# Substitutions in an antibody Fv directed at SpoVG

The target is the putative septation protein SpoVG from Oscillospiraceae. The site combines strands bearing hydrophobic and charged side chains with neighbouring loops and helical segments. The binder is an antibody Fv, with VH and VL each numbered sequentially. All structures, and all verdicts on whether binding rises, falls or holds, are computed rather than measured.

Target sequence: MEITDIKVKPLQGYPRLKAIVSITLDDQLIINDIRLIETGNKTVIDFPKDTFARIHNKESFVPVPELRKTLEATAVRAYQESIGGQKNV

Starting design: VH: EVQLVESGGGLVKPGGSLRLSCAASGFTFSDFAMSWVRQTPEKRLEWVATINRGGDEKYFPDSVQGRFTISRDNAKNSLYLQMNSLRAEDTAVYYCARGEPGGWFGGIDSWGQGTTVTVSS VL: DIVMTQTPLSLSVTPGQPASISCKSSQSVESSSGISELNWYLQKPGQSPQLLIYLGDDRLSGVPDRFSGSGSGTDFTLKISRVEAEDVGVYYCLQSDQFPLTFGGGTKVEIK

Structure prediction before any mutation:
């Protein structure tokens, strides 16, 4: 399973909520509304919950640890690129 | 700047109905989940309703389920609360509230000025 | 339903002195990602609530740095390092981890 696209919307006003992220897997599945959040010494992704998950205290998305690590690293890199060099066109 | 302006509050008898409106400006309305939150005379805050950005998912606490409905018109940047079978305990200031960034429900990041609903004989 | 309990119900504080407000939830409001779905609001006299602290500790831009949030799981604290006259009002916590969304009962902060 590969990340085939990532879109980052940087935020202002929330120092630790850095961005809203959309990730595409294998050109087949898009996950929208992922939060990129700085917590402690690291930055994590946080997946949206649907109504069932919120009522029953469940998760809607549970990536295995290796995939989560890859998703987070890719999201951090994409965020840094979006804020570091995109203004001079 | 984000602006949320509620209207439609007033005095109504128990069992009556009232429709609240909220006019939104200063942001892309269709990108956000929206909520209604009320503040009782005792200054308690109570969540009343939430609607997702597309308008097709609506959520309510048990206290108003079946009596209130929430709707939105994204072309008019407007949020609505239809309140039926009103009770004295529904007396409150009703706030229009914008959800957090990302368009799905989370915390509340902006509040309107409120509109007062009084349910009394 | 998650019950949010704030203490104290009111504070009377000498200007320039610290204040501390506790918010306790009846069950964890922490996601599997370790993110606390706990927000703090201030309602100044005659105004609507305003967001101060997002997700336990994320102080919004424009909020004075004398405000800080901390805690995790079920126990959360809002601290004001030096209370000023403009900090007067009622402080509320909100959990947004589970439906129904629930607020704490509020803490009134006054200057003496």
């Amino acid at each position: 399973m590969e990340i085939t696209d990532i879109k980052v919307k940087p935020l202002q006003g929330y120092p630790r909520l850095k961005a809203i992220v959309s990730i595409t897997l294998d050109d087949q599945l898009i996950i929208n509304d992922i939060r990129l959040i700085e917590t402690g010494n690291k930055t994590v992704i946080d997946f949206p919950k649907d109504t069932f998950a919120r009522i029953h205290n469940k998760e809607s998305f549970v990536p295995v640890p290796e995939l989560r690590k890859t998703l987070e690293a890719t999201a951090v890199r994409a965020y840094q690129e979006s804020i570091g060099g995109q203004k001079n066109v | 700047e984000v602006q949320l302006v509620e209207s439609g509050g007033g005095l109504v008898k128990p069992g009556g109905s009232l429709r609240l409106s909220c006019a939104a400006s200063g942001f892309t309305f269709s990108d956000f989940a929206m909520s209604w939150v009320r503040q009782t005379p005792e200054k308690r805050l109570e969540w009343v309703a939430t609607i997702n950005r597309g308008g097709d998912e609506k959520y309510f606490p048990d206290s108003v389920q079946g009596r209130f409905t929430i709707s939105r018109d994204n072309a008019k940047n407007s949020l609505y609360l239809q309140m039926n079978s009103l009770r004295a305990e529904d007396t409150a200031v009703y706030y229009c509230a914008r959800g957090e960034p990302g368009g799905w429900f989370g915390g509340i990041d902006s509040w309107g000025q409120g509109t007062t609903v009084t349910v009394s004989s | 339903d998650i019950v949010m309990t704030q203490t104290p119900l009111s504070l009377s504080v000498t200007p320039g002195q610290p204040a501390s407000i506790s918010c306790k939830s009846s069950q964890s409001v922490e996601s599997s990602s370790g993110i606390s779905e706990l927000n703090w609001y201030l309602q100044k006299p005659g105004q609507s609530p305003q967001l101060l602290i997002y997700l336990g500790d994320d102080r919004l831009s424009g909020v004075p740095d004398r405000f800080s949030g901390s805690g995790s799981g079920t126990d959360f604290t809002l601290k004001i390092s030096r209370v000023e006259a403009e900090d007067v009002g009622v402080y509320y916590c909100l959990q947004s981890d589970q439906f129904p969304l629930t607020f704490g009962g509020g803490t009134k902060v006054e200057i003496k």

Binder residues carry a VH or VL label, and unlabelled residues belong to the target. Each candidate is compared with the working design, the best obtained up to that point.

## VH G106E/VL S32V

VH Gly106 lies at the fringe of Arg54, and VL Ser32 hydrogen-bonds to Glu59. With both substitutions, the Fv is predicted to bind worse. VH Glu106 gains a salt bridge to Arg54, but VL Val32 can only rest against Glu59, and VL Phe99 leaves Thr51. The lost hydroxyl or the added bulk in CDR-H3 may outweigh the new bridge.

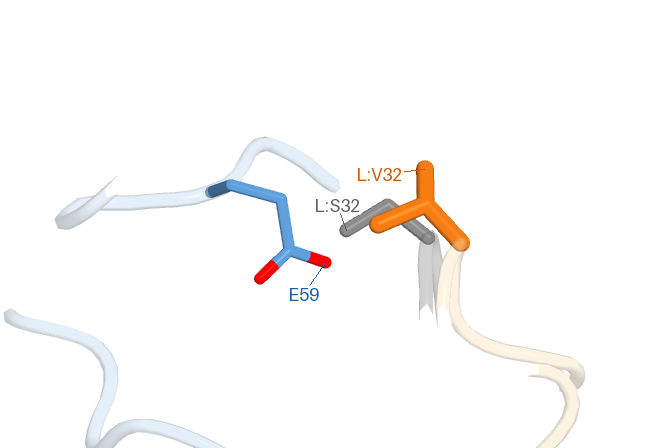
VL S32V beside Glu59, with the old side chain in gray, the new one in orange and the target in blue. In every panel, a dashed line is a polar contact in that particular model; the description keeps to bonds found in a majority of the models.

## VL I35H/Y54F/Q98M

VL Ile35 packs against Ile37, Val44 and Asp46, while VL Tyr54 and VL Gln98 hydrogen-bond to Arg35 and Asn57, respectively. Predicted binding after these substitutions is about the same, and they are not kept. VL His35 lies against Ile37 and Thr39, and the other new residues keep their packing without the hydrogen bonds. Those bonds seem dispensable, unless the changes offset one another.

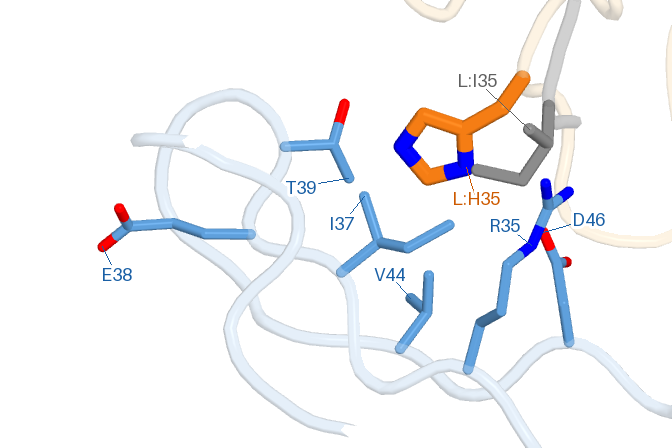
VL I35H with Arg35, Ile37, Glu38, Thr39, Val44 and Asp46.

## VH G102D

VH Gly102, in CDR-H3, grazes Ile20 and Asp33. When aspartate is introduced, modelled binding declines. The new side chain presses on Ile20, probably placing a carboxylate in a tight, partly hydrophobic space.

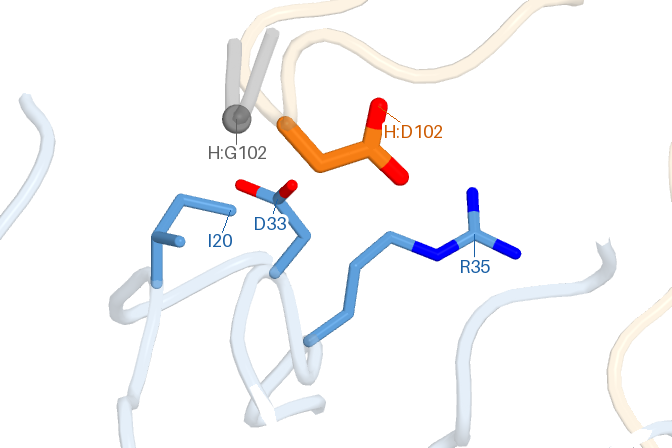
VH G102D with Ile20, Asp33 and Arg35.

## VL S31T/S61T/D97H

VL Ser31 hardly reaches Asp46, VL Ser61 makes a backbone hydrogen bond with Gly13, and VL Asp97 pairs with Lys49. This candidate is predicted to be the stronger binder and becomes the working design.

VL Thr31 packs on and hydrogen-bonds to Asp46, and VL Thr61 preserves the Gly13 contact. VL His97 trades the salt bridge for hydrogen bonds to Asn57 and, through its backbone, Arg54. Links also appear from VH Glu57 to Thr51, VL Ser33 to Arg68 and VL Glu37 to Arg54. This wider polar network plausibly explains the gain, though no single substitution can be credited.

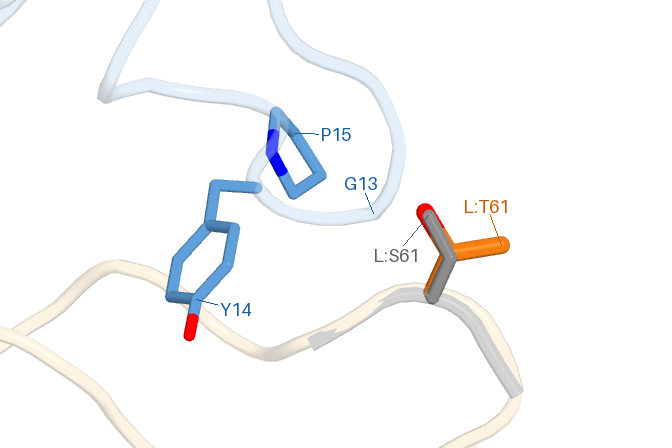
VL S61T with Gly13, Tyr14 and Pro15.

## VL T61V

VL Thr61, in CDR-L2, meets Gly13 through packing and a backbone hydrogen bond. Valine is expected to leave the complex about as stable, and threonine stays. VL Val61 keeps both interactions and reaches Pro15, while VL Leu51 loses Tyr14. A bond made by the backbone presumably has no need of the hydroxyl.

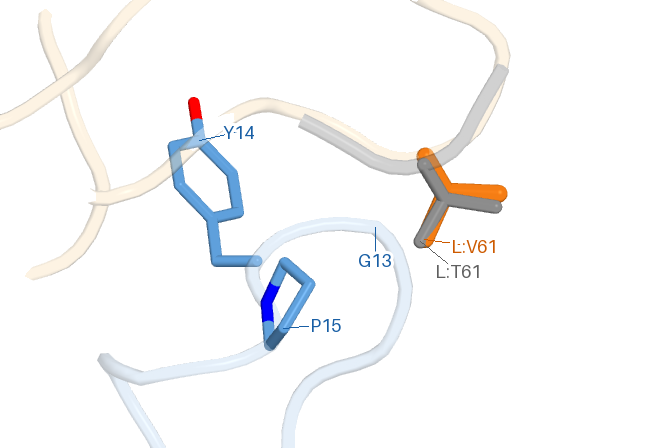
VL T61V with Gly13, Tyr14 and Pro15.

## VH R53F/VL T31I/T61L

VH Arg53 forms a salt bridge with Asp33, VL Thr31 hydrogen-bonds to Asp46, and VL Thr61 sits on Gly13. If all three are replaced, the Fv is predicted to bind far worse. VH Phe53 finds no stable partner, VL Ile31 only packs on Asp46, and VL Ser32 loses Glu59. Since VL Leu61 makes the same contacts as the tolerated valine, the likelier cause is depriving the target's acidic residues of polar partners.

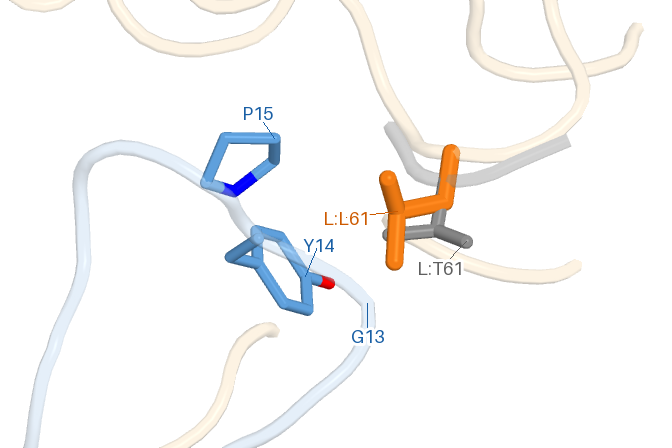
VL T61L with Gly13, Tyr14 and Pro15.

## VH F105H/VL D58E

VH Phe105 lies against Arg54. VL Asp58 packs along the loop from Tyr14 to Arg16 and accepts hydrogen bonds from the backbone of Arg16 and Leu17. Computed binding after these substitutions is much weaker. VH His105 shifts to Arg35 and VH Trp104 loses Lys49, whereas VL Glu58 reproduces the aspartate's contacts. A disturbed CDR-H3 may be responsible, although strain from the longer glutamate cannot be excluded.

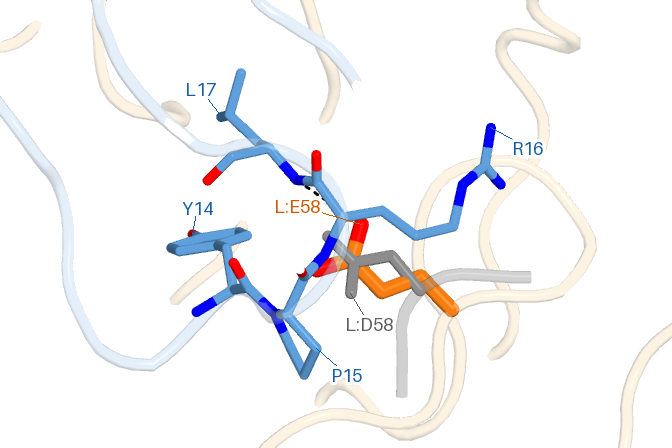
VL D58E with Tyr14, Pro15, Arg16 and Leu17.

## VH G102V

VH Gly102 again sits just clear of Ile20 and Asp33. When valine is introduced, predicted binding declines, despite new packing on Ile20 and Arg35. As both a charged and a nonpolar side chain are unfavourable, the position probably needs glycine's small size or backbone freedom.

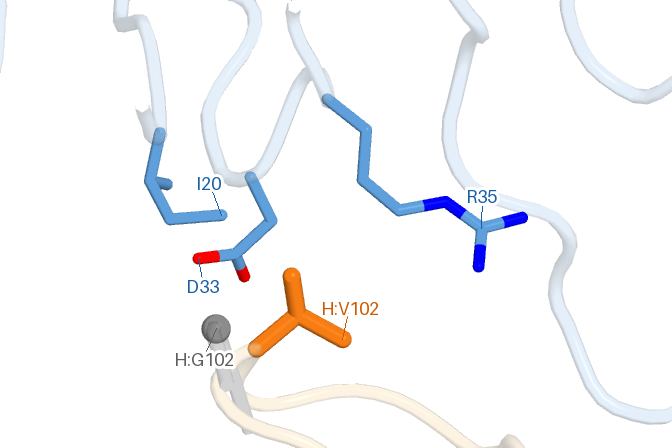
VH G102V with Ile20, Asp33 and Arg35.

## VH D109E/VL D57N/H97L

VH Asp109 hydrogen-bonds to Tyr14, VL Asp57 now only brushes Arg16, and VL His97 engages Arg54 and Asn57. Against the working design, this candidate is modelled as the weaker binder. VH Glu109 retains its bond and VL Asn57 gains one to Arg16, but VL Leu97 merely packs on the target's Asn57. VL Glu37 also loses Arg54 and VL Phe99 loses Ile55, so loosening around this helical segment is a plausible cause.

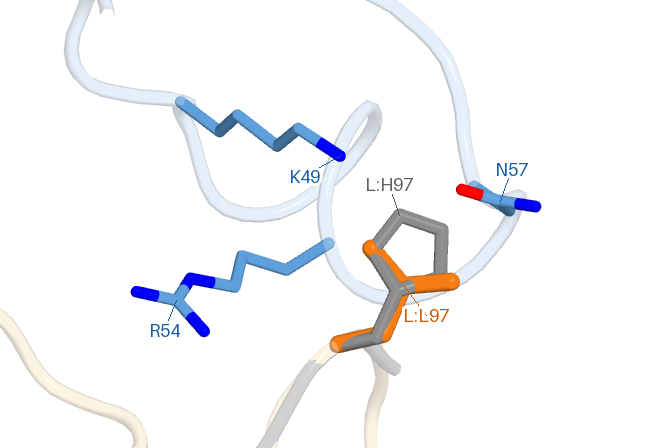
VL H97L with Lys49, Arg54 and Asn57.

## VL L60W

VL Leu60, in CDR-L2, packs against Tyr14. Tryptophan is expected to weaken the complex greatly. It covers Gly13 as well as Tyr14, but contacts rearrange widely: VH Gly103 and VH Trp104 gain bonds to Asp33, while VH Phe105 leaves Arg54 and VL Ile35 leaves Asp46. The large indole probably forces the Fv to sit differently.

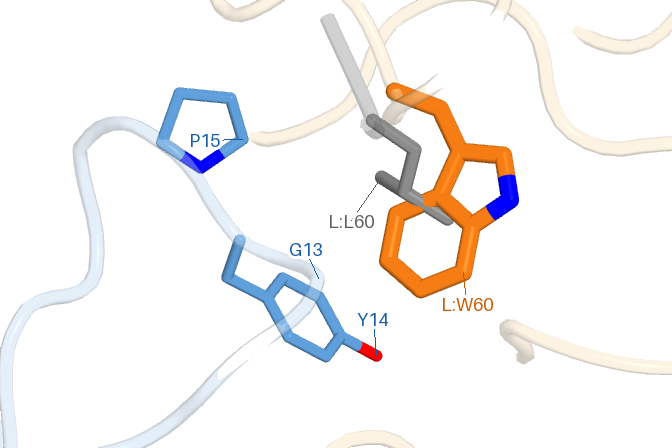
VL L60W with Gly13, Tyr14 and Pro15.

## VH G102N/D109A/VL D58N

VH Gly102 borders Ile20 and Asp33, while VH Asp109 and VL Asp58 hold the Tyr14 loop through hydrogen bonds. With these substitutions, the Fv is predicted to bind far worse. No reliable binding mode emerges, so new contacts cannot be described. Filling the glycine's space while removing carboxylates from the loop may compound the damage.

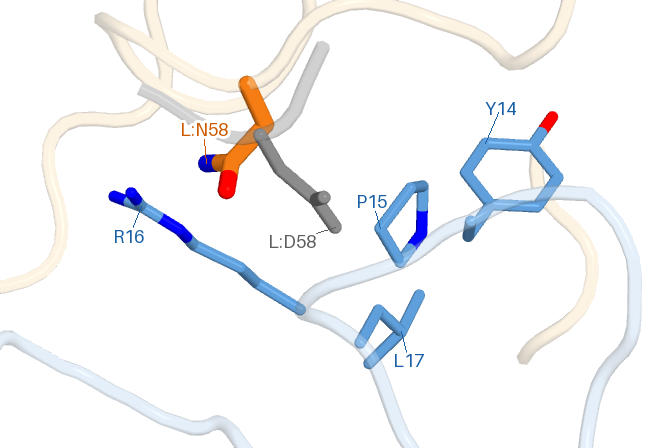
VL D58N with Tyr14, Pro15, Arg16 and Leu17.

## VH F105E/D109F

VH Phe105 rests on Arg54, and VH Asp109 bonds to Tyr14. Predicted binding after this pair is much weaker. VH Glu105 makes no lasting contact, and VH Phe109 packs on Tyr14 without a hydrogen bond. VH Pro101 also loses Leu17, suggesting that one or both substitutions unseat CDR-H3.

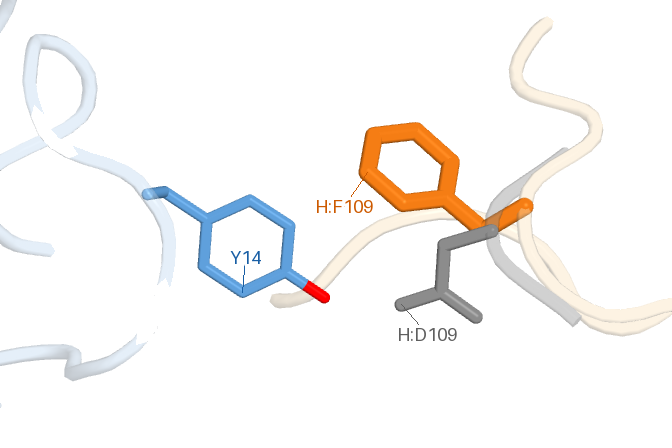
VH D109F beside Tyr14.

## VH F105D

VH Phe105 offers Arg54 packing but no complementary charge. When aspartate is introduced, modelled binding improves, and the candidate becomes the working design. VH Asp105 forms a salt bridge with Arg54, which VL Glu37 relinquishes, and VH Trp104 moves from Lys49 to Arg35 and Asp46. The short side chain appears to position its charge well. Glutamate made no such bridge, perhaps because of its length or the accompanying VH D109F.

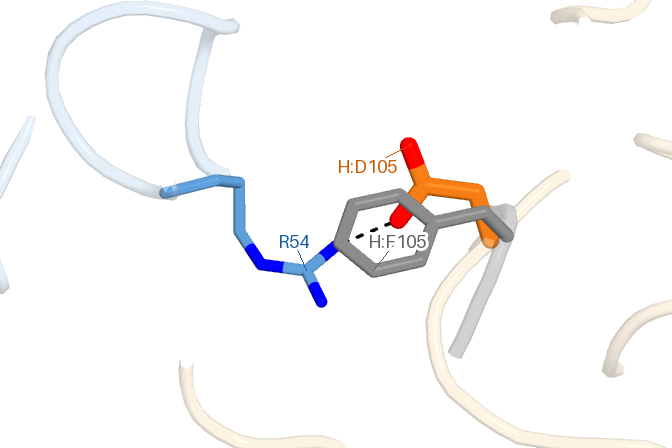
VH F105D beside Arg54.

## VH Y59T/W104R

VH Tyr59 packs on and hydrogen-bonds to Thr51. VH Trp104 bonds to the Asp33 backbone and lies against Arg35, Asp46, Phe47 and Pro48. This candidate is predicted to be the stronger binder and is carried forward.

VH Thr59 scarcely reaches Thr51. VH Arg104 keeps the Asp33 bond and adds a salt bridge and backbone hydrogen bond with Asp46, at the price of approaching the like-charged Arg35. Either the new pairing or removal of the bulky tyrosine could account for the gain.

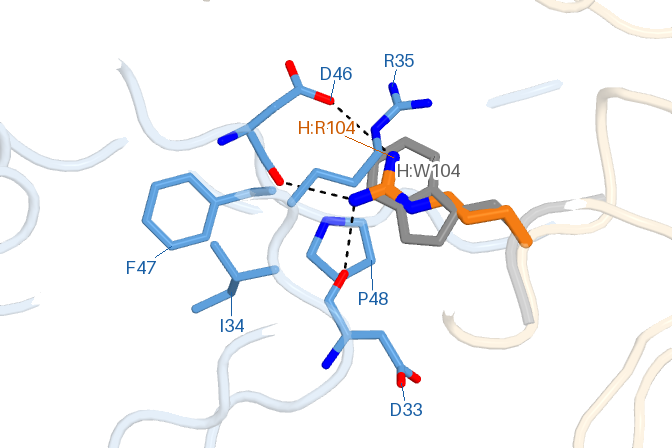
VH W104R with Asp33, Ile34, Arg35, Asp46, Phe47 and Pro48.

## VH R104W

VH Arg104 spans Asp33 and Asp46, and this substitution restores tryptophan while retaining VH Thr59. The reversion is expected to leave the complex essentially unchanged, so arginine stays. VH Trp104 keeps the Asp33 backbone bond and packs on Asp46 and Phe47, apparently compensating for the lost salt bridge. The preceding gain may therefore owe more to VH Y59T, although contacts do not explain why.

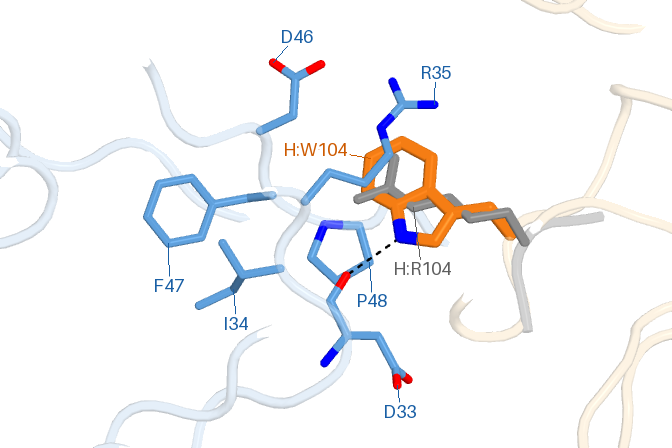
VH R104W with Asp33, Ile34, Arg35, Asp46, Phe47 and Pro48.

## VH T59I

VH Thr59, in CDR-H2, has only marginal contact with Thr51. With isoleucine, the Fv is predicted to bind about equally well, and threonine is retained. VH Ile59 does pack on Thr51, so that contact seems to contribute little.

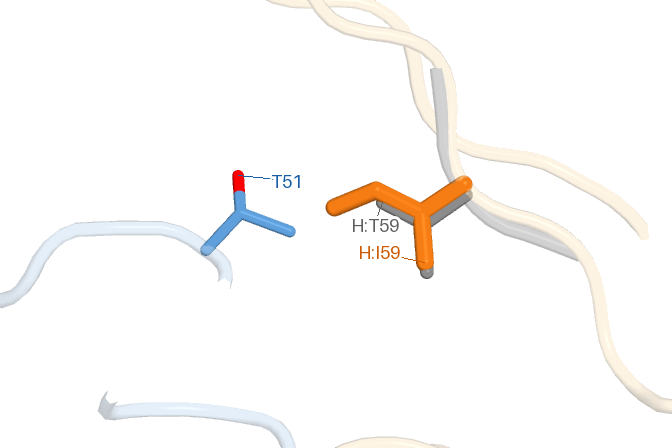
VH T59I beside Thr51.

## The resulting design

The best design carries VH Y59T/W104R/F105D and VL S31T/S61T/D97H. It is predicted to bind far better than the starting Fv, through a confidently modelled interface.

Final design: VH: EVQLVESGGGLVKPGGSLRLSCAASGFTFSDFAMSWVRQTPEKRLEWVATINRGGDEKTFPDSVQGRFTISRDNAKNSLYLQMNSLRAEDTAVYYCARGEPGGRDGGIDSWGQGTTVTVSS VL: DIVMTQTPLSLSVTPGQPASISCKSSQSVETSSGISELNWYLQKPGQSPQLLIYLGDDRLTGVPDRFSGSGSGTDFTLKISRVEAEDVGVYYCLQSHQFPLTFGGGTKVEIK

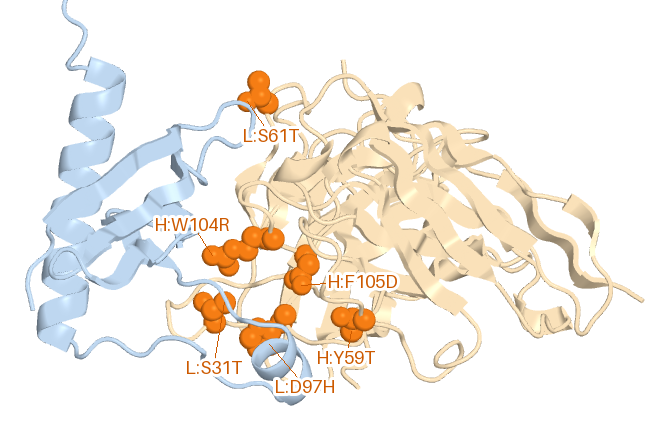
The final complex, with the target in pale blue, the binder in pale orange and side chains that differ from the start as orange spheres.

## What the target asks of a binder

The predictions favour matching the target's charges with well-placed polar groups. The clearest case is VH Asp105 opposite Arg54. VH Arg53 pairs with Asp33, and VH Glu100 and VL Glu37 with Arg35, though the glutamates are untested. Hydroxyl side chains at VL 31 to 33 suit Asp46 and Glu59, and VL His97 suits the region of Arg54 and Asn57. At the Tyr14 loop, the favoured arrangement combines aspartates at VH 109 and VL 58 with compact packing from VH Pro101 and VL Leu60. Several of these preferences rest on combined substitutions.

There is latitude at VH 104 (arginine or tryptophan), VH 59 (threonine or isoleucine) and VL 61 (threonine or valine). The predictions argue against a side chain at VH 102, tryptophan at VL 60 and, less directly, hydrophobic replacements for the partners of Asp33, Asp46 and Glu59. Added contact alone does not reliably strengthen predicted binding at this site.